# A helical minibinder against a Methylococcaceae hemerythrin domain protein

A methionine near the end of a target helix sits between both helices of the starting binder, in a site where nonpolar side chains lie among many acidic ones. The target is the hemerythrin HHE cation binding domain-containing protein from Methylococcaceae, and the binder is 68 residues long.

Target sequence: MNQKQRHAAGSAGRGQDAIVLLTRDHERVKELFDEFEMLEAEEGGEDDKLDLVQRICMELTIHTQLEEEIFYPAAIDAIGQLDIMDEALVEHGKAKEQIDQVVSMAPEDDYFDAEVNVLRDMVEHHVQEEEGKMFPKLKKSSIDLAALGEELNLRKQELQMDMGMVEASMRKPQAGRKPMPPQGPMP

Starting binder: SRAKRRLRRDLRLLRGWTRNIEEKIAALEARGGGGDDEDEIRRQRGEYEQFISLLRGMIAVNERYLAR

Here is the predicted structure of the unmutated complex.
Amino acid sequence: MNQKQRHAAGSAGRGQDAIVLLTRDHERVKELFDEFEMLEAEEGGEDDKLDLVQRICMELTIHTQLEEEIFYPAAIDAIGQLDIMDEALVEHGKAKEQIDQVVSMAPEDDYFDAEVNVLRDMVEHHVQEEEGKMFPKLKKSSIDLAALGEELNLRKQELQMDMGMVEASMRKPQAGRKPMPPQGPMP
Amino acid sequence: SRAKRRLRRDLRLLRGWTRNIEEKIAALEARGGGGDDEDEIRRQRGEYEQFISLLRGMIAVNERYLAR
Repeated sequence: MNQKQRHAAGSAGRGQDAIVLLTRDHERVKELFDEFEMLEAEEGGEDDKLDLVQRICMELTIHTQLEEEIFYPAAIDAIGQLDIMDEALVEHGKAKEQIDQVVSMAPEDDYFDAEVNVLRDMVEHHVQEEEGKMFPKLKKSSIDLAALGEELNLRKQELQMDMGMVEASMRKPQAGRKPMPPQGPMP
Repeated sequence: SRAKRRLRRDLRLLRGWTRNIEEKIAALEARGGGGDDEDEIRRQRGEYEQFISLLRGMIAVNERYLAR
């Protein structure tokens, strides 16, 4: 098999391991926070800020659920309940409180941008600790990251369907439906 | 306006998602109420209730925006 055939066989390995999946979630959330920072520089972006912050908070809530329900228990079984895992759970609790604060605010409220940036700082610190300390230890352990990744992916899809994130985005009326005359397409 | 149309769309989505989670909670309670799995049902219900709290906060803000 030459390079062309090897690449095709490699792409058939569709299951991401748990660390790849979680790292991609971290990158997704960072991209959303970067987008919010760009909106901070713009006048009149309040509607876009609201939409974006609500998306950030939904992504974070699903991500923390996956970690608490599936990933952390497996990590604890594999490498023991280390201080970094206790710290991660405390950080999750603090992030959830900050999420609750932020989702209760309108973009025009005093300190809205600051409260979002506090959430960003919390998430960034948490991600750095996970990727810098916890993930390397798991990679050296006997944990089956591929099997764990499959479990995480299936649960993520289920939660996304329950929250309507993927399904609603894919099935928005304009994306897949002809408008009814004379109702016209949805805006 | 374009902003109000987006708010109405988002409210429909948020309310639908809230209903989906409420149905999950009801199904969970129907399967295991009074059974051996009360601790797990309580845990799963608590997780879904956290999603409900998030969604209802978002709904309240969007409703406030739409009313302006």

All structures and binding outcomes here are computed predictions, not measurements. Each round edits the parent sequence, meaning the best binder so far, and is judged against it.

## Round 1: glutamate in place of Phe51

Binder Phe51, on helix 2, nestles among target Thr61, Ile62, Gln65, Leu159 and Met163. Engineered into the parent sequence, glutamate is predicted to loosen binding greatly. No reliable pose emerges, probably because burying a charge in this largely nonpolar pocket is costly.

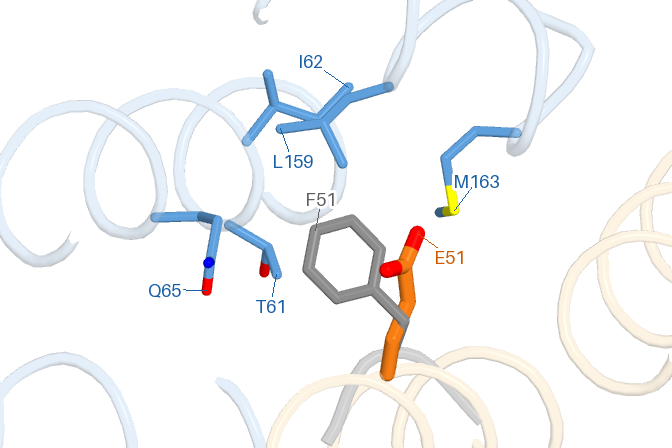
Glutamate (orange) in place of Phe51 (gray), overlaid on the parent pose, with target Thr61, Ile62, Leu159 and Met163 (blue). Only one of the repeated predictions is pictured each time, with dashes for its possible hydrogen bonds; a bond that most other predictions lack is treated as absent in the text.

## Round 2: tyrosine in place of Asp10

Binder Asp10, on helix 1, lies near the like charge of target Asp51. With tyrosine, the binder is expected to bind much less tightly. Its placement becomes uncertain, suggesting that the ring's bulk outweighs any relief from repulsion.

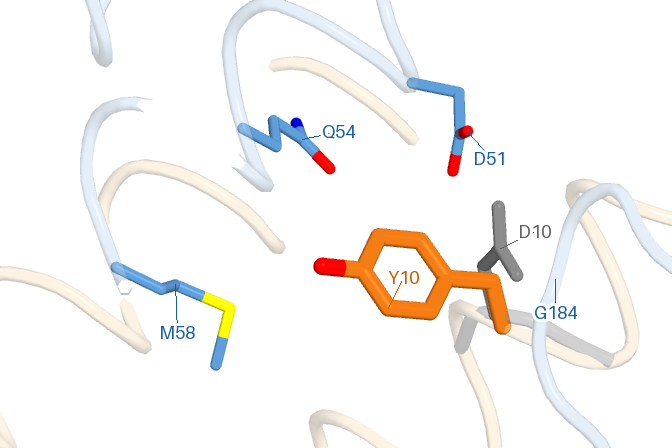
Tyrosine in place of Asp10, with target Asp51, Gln54 and Met58.

## Round 3: tyrosines in place of Leu54 and Arg68

Binder Leu54, on helix 2, rests against target Cys57, Met58, Thr61 and Val103, while the binder's terminal Arg68 pairs with target Glu108. The prediction is that these edits weaken binding greatly. No dependable complex results. Crowding at position 54 or the lost salt bridge could be responsible.

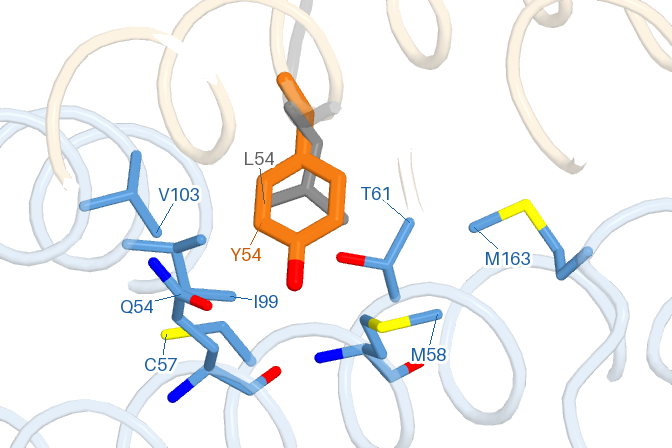
Tyrosine in place of Leu54, overlaid on the parent pose, with target Cys57, Met58, Thr61 and Val103.

## Round 4: arginine in place of Tyr65

Binder Tyr65, late in helix 2, touches target Leu50, Ala106, Pro107 and Glu108, hydrogen bonding to the last. Built into the parent sequence, arginine tightens predicted binding greatly and is carried forward. It forms salt bridges with target Asp47 and Glu108, although binder Asn20 loses its hydrogen bond to the target Asp162 backbone. A flexible cation apparently suits this acidic edge better than a ring.

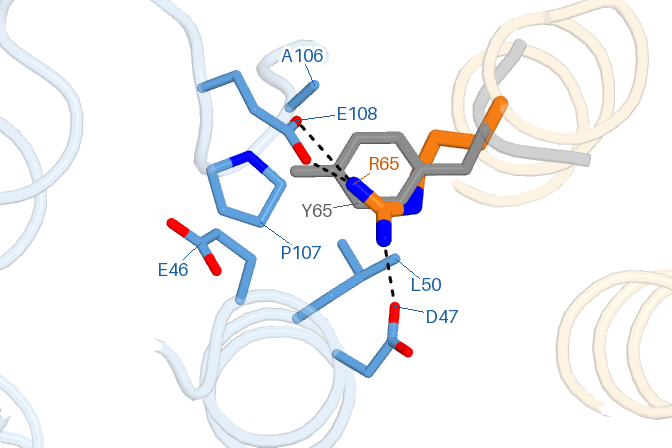
Arginine in place of Tyr65, with target Asp47, Leu50 and Glu108.

## Round 5: methionine in place of Phe51, threonine in place of Val61

Binder Phe51 fills the pocket beside target Met163, and binder Val61, further along helix 2, touches target Leu50 and Ser104 through Ala106. With both edits, the binder is expected to bind about as tightly, and neither is kept.

Methionine retains target Gln65, Leu159 and Met163 but loses Thr61 and Ile62. Threonine touches target Ala106 and hydrogen bonds to the target Val103 backbone. Both plausibly resemble the originals enough, one in hydrophobicity and the other in shape.

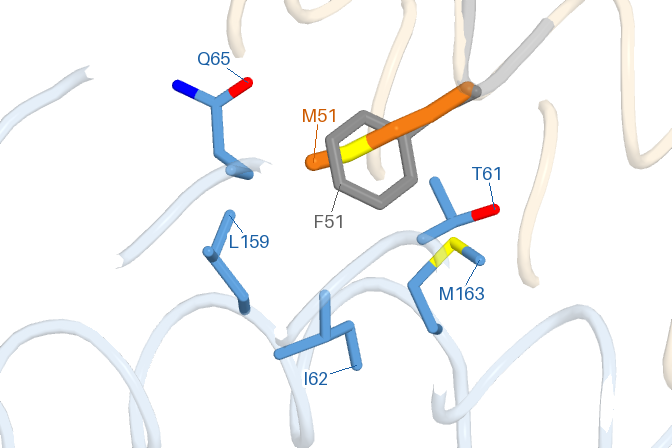
Methionine in place of Phe51, with target Thr61, Ile62, Gln65, Leu159 and Met163.

## Round 6: leucine in place of Asn62

Binder Asn62, on helix 2, hydrogen bonds to target Gln54. My expectation from the modelling is that leucine weakens binding sharply. The binder has no convincing placement, perhaps because leucine, though similar in size, cannot satisfy the glutamine's amide.

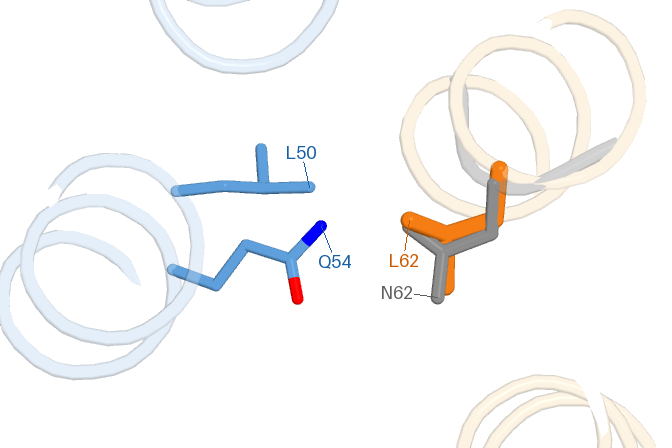
Leucine in place of Asn62, overlaid on the parent pose, with target Leu50 and Gln54.

## Round 7: arginine in place of Met58

Binder Met58, on helix 2, lies against target Gln54, Val103 and the target's own Met58. Introduced into the parent sequence, arginine is predicted to loosen binding greatly. The pose becomes unreliable. Even on an acidic target, this patch probably offers a buried cation no partner.

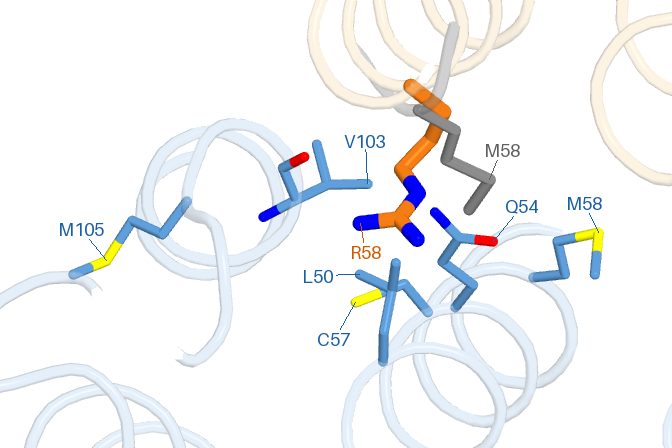
Arginine in place of binder Met58, overlaid on the parent pose, with target Gln54, Met58 and Val103.

## Round 8: proline in place of Arg9

Binder Arg9, on helix 1, makes no consistent target contact. With proline, the binder is expected to bind less tightly. Binder Arg65 gains contact with target Leu50, but binder Arg6, Lys24 and Tyr48 lose polar links to target Asp51, Glu158 and Arg155, respectively. Proline likely distorts the helix, disturbing distant contacts.

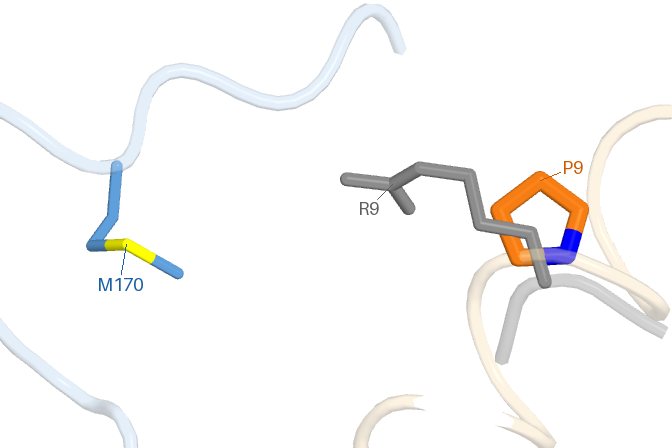
Proline in place of Arg9, with target Met170.

## Round 9: phenylalanine in place of Val61

Binder Val61 sits between target Leu50 and the target stretch from Ser104 to Ala106. The prediction is that phenylalanine weakens binding severely. No trustworthy arrangement appears, suggesting that the niche is too small for a ring.

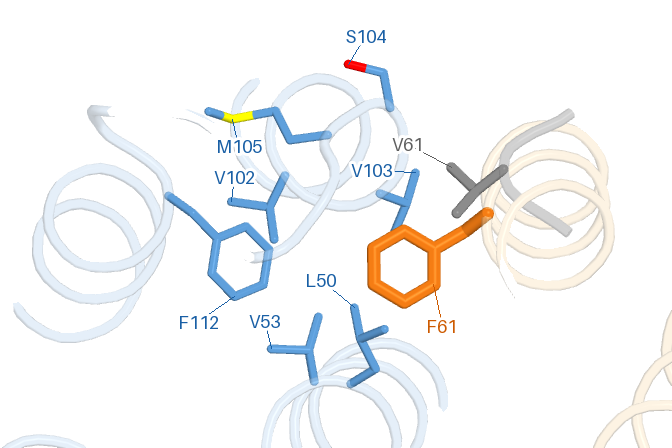
Phenylalanine in place of Val61, with target Leu50, Ser104 and Met105.

## Round 10: tyrosine in place of Arg64, leucine in place of Arg65

At the end of helix 2, binder Arg64 pairs with target Asp109, and binder Arg65 with target Asp47 and Glu108. Engineered into the parent sequence, these edits loosen predicted binding greatly. The complex is poorly defined. Removing positive charge beside these acids is the likely cause, though neither edit is tested alone.

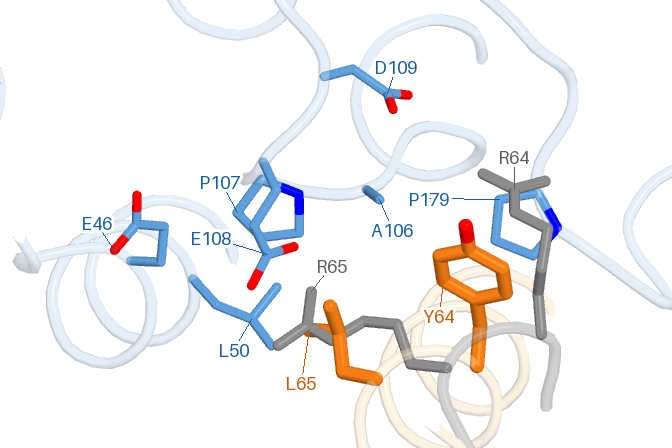
Tyrosine in place of Arg64 and leucine in place of Arg65, with target Leu50, Glu108 and Asp109.

## Round 11: serine in place of Val61

Binder Val61 fills the niche beside target Leu50 and Ala106. With serine, the binder is expected to bind far less tightly. It finds no clear pose. Given the threonine and phenylalanine results, this position seems to need a compact, branched side chain.

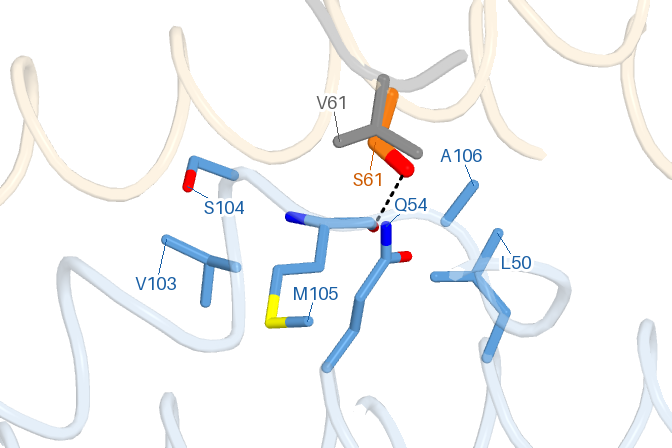
Serine in place of Val61, with target Leu50, Ser104, Met105 and Ala106.

## Round 12: glycine in place of Met58

Binder Met58 covers target Gln54, Met58 and Val103. My expectation from the modelling is that glycine weakens binding greatly. The binder cannot be placed reliably, probably because glycine both empties the patch and destabilizes the helix.

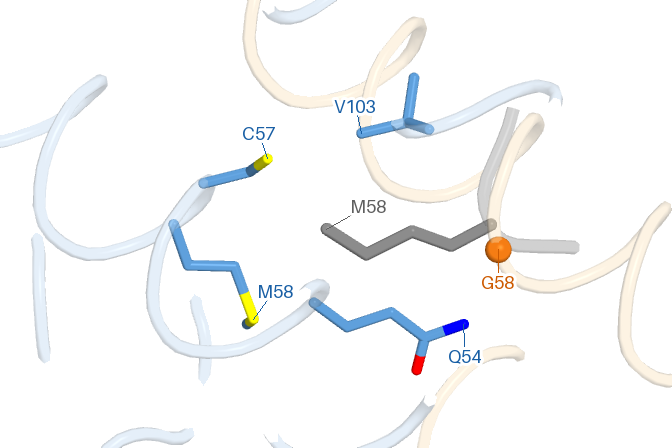
Glycine in place of binder Met58, with target Gln54, Cys57, Met58 and Val103.

## Round 13: tryptophan in place of Gly57

Binder Gly57, on helix 2, only grazes target Val103. Added to the parent sequence, tryptophan is predicted to loosen binding. The ring reaches target Val53, Gln54, Val103 and Phe112, but the binder shifts. Its Arg65 and Arg68 gain salt bridges to target Asp51 and Asp47, while its Arg6 loses target Asp51 and its Ile21 loses target Asp162. Accommodating the ring apparently costs more than the new contacts return.

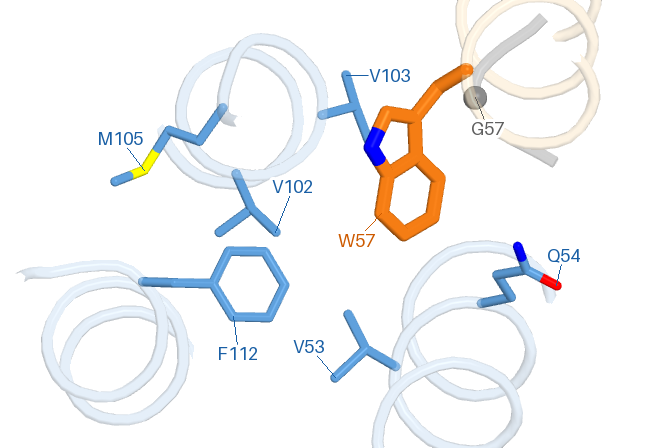
Tryptophan in place of Gly57, with the parent binder overlaid on the new pose and target Val53, Gln54, Val103 and Phe112.

## Round 14: serine in place of Asp10, phenylalanine in place of Ile21

On helix 1, binder Asp10 faces target Asp51, and binder Ile21 touches target Asp162 and Met163. With both edits, the binder is expected to bind more tightly, and both are carried forward.

Serine just brushes target Asp51, while phenylalanine keeps isoleucine's partners. Binder Asn20 regains its hydrogen bond to the target backbone, and binder Arg65 meets target Pro107. Less repulsion without added bulk, fuller packing from the ring, or both may explain the gain.

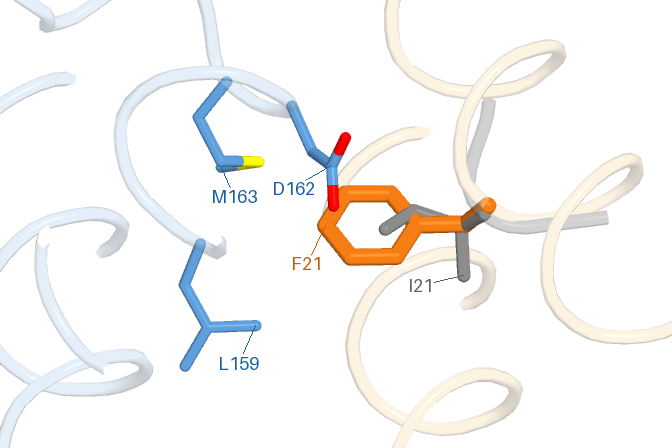
Phenylalanine in place of Ile21, with target Leu159, Asp162 and Met163.

## Round 15: leucine in place of Ser10, tyrosine in place of Asn20

Binder Ser10 skims target Asp51, while binder Asn20, also on helix 1, touches target Asp162 and hydrogen bonds to its backbone. The prediction is that these edits weaken binding.

Leucine finds no lasting partner, tyrosine touches and hydrogen bonds to target Asp162, and the pose moves. Among other changes, binder Ser53 gains a hydrogen bond to target Asp100, while binder Arg6 loses target Asp47 and Asp48. That loss may matter, but neither edit can be singled out.

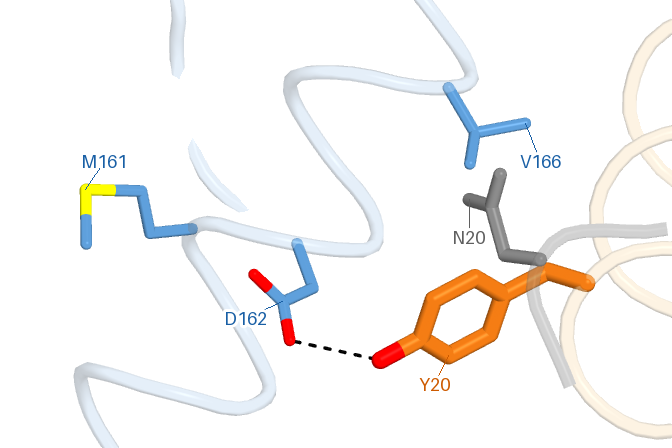
Tyrosine in place of Asn20, with target Met161, Asp162 and Val166.

## Round 16: threonine in place of Arg6

Binder Arg6, early in helix 1, leans on target Asp47 and forms salt bridges with target Asp48 and Asp51. Placed in the parent sequence, threonine loosens predicted binding greatly. It makes no persistent contact, presumably lacking both the reach and the charge for this acidic cluster.

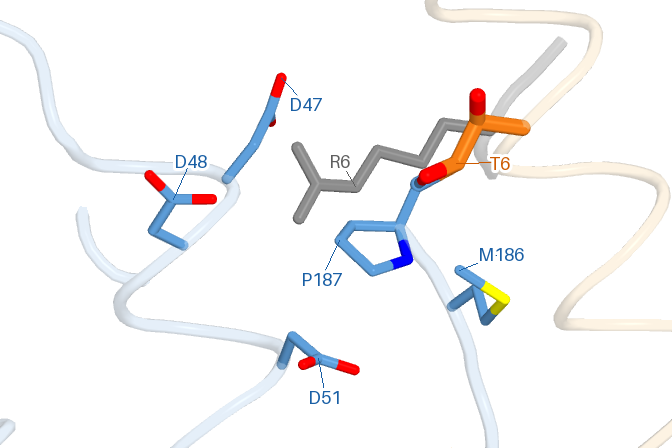
Threonine in place of Arg6, with target Asp47, Asp48 and Asp51.

## Round 17: alanine in place of Trp17

Binder Trp17, on helix 1, lies across target Met58, Met163 and Gly164. With alanine, the binder is expected to bind more tightly, and the edit is kept. Alanine touches only target Met163, and binder Arg65 loses target Ala106, so the contacts do not explain the gain. Alanine's preference for helices may contribute.

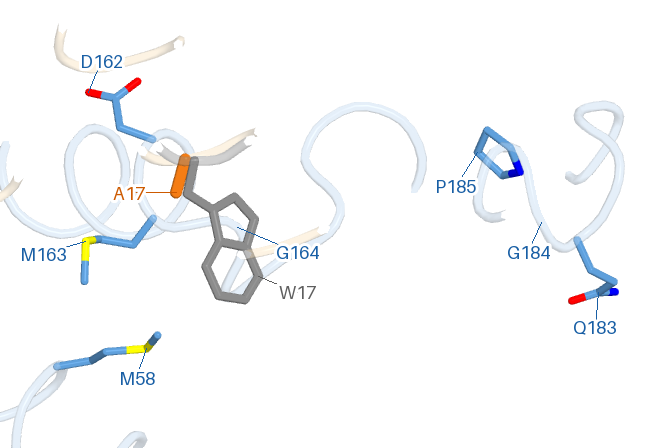
Alanine in place of Trp17, with target Met58, Met163 and Gly164.

## What this target wants from a binder

The best design carries Ser10, Ala17, Phe21 and Arg65. It has a confidently modelled interface and is predicted to bind far better than the start.

Final binder: SRAKRRLRRSLRLLRGATRNFEEKIAALEARGGGGDDEDEIRRQRGEYEQFISLLRGMIAVNERRLAR

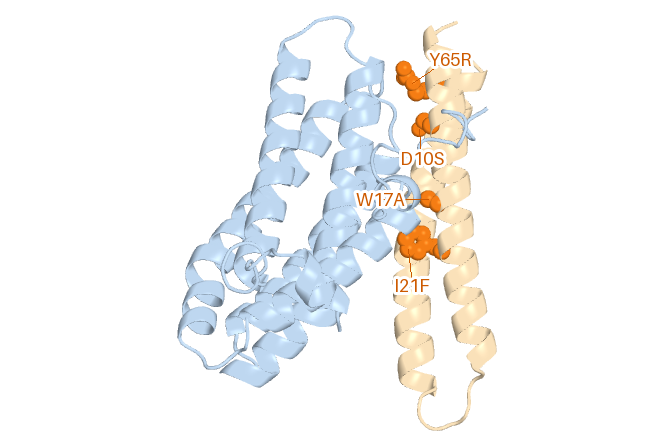
The final complex, with the target pale blue, the binder pale orange and side chains that differ from the start as orange spheres.

The predictions favor a nonpolar core on binder helix 2, with Phe51 in the pocket beside target Met163, and binder Leu54 and Met58 against target Val103. Next to this core, they favor a compact, branched residue at binder position 61 and a hydrogen bond from binder Asn62 to target Gln54. Methionine at 51 and threonine at 61 are tolerated together.

At the acidic edge, they favor long cations: binder Arg6 for target Asp48 and Asp51, and binder Arg65 for target Asp47 and Glu108. On binder helix 1, they prefer alanine to tryptophan at 17, and Ser10 together with Phe21, with Asn20 retained.

They disfavor charge in the core, large rings at binder positions 10, 57 and 61, glycine at 58, serine at 61, leucine at 62, proline within helix 1, and removal of the arginines that meet the target's acids.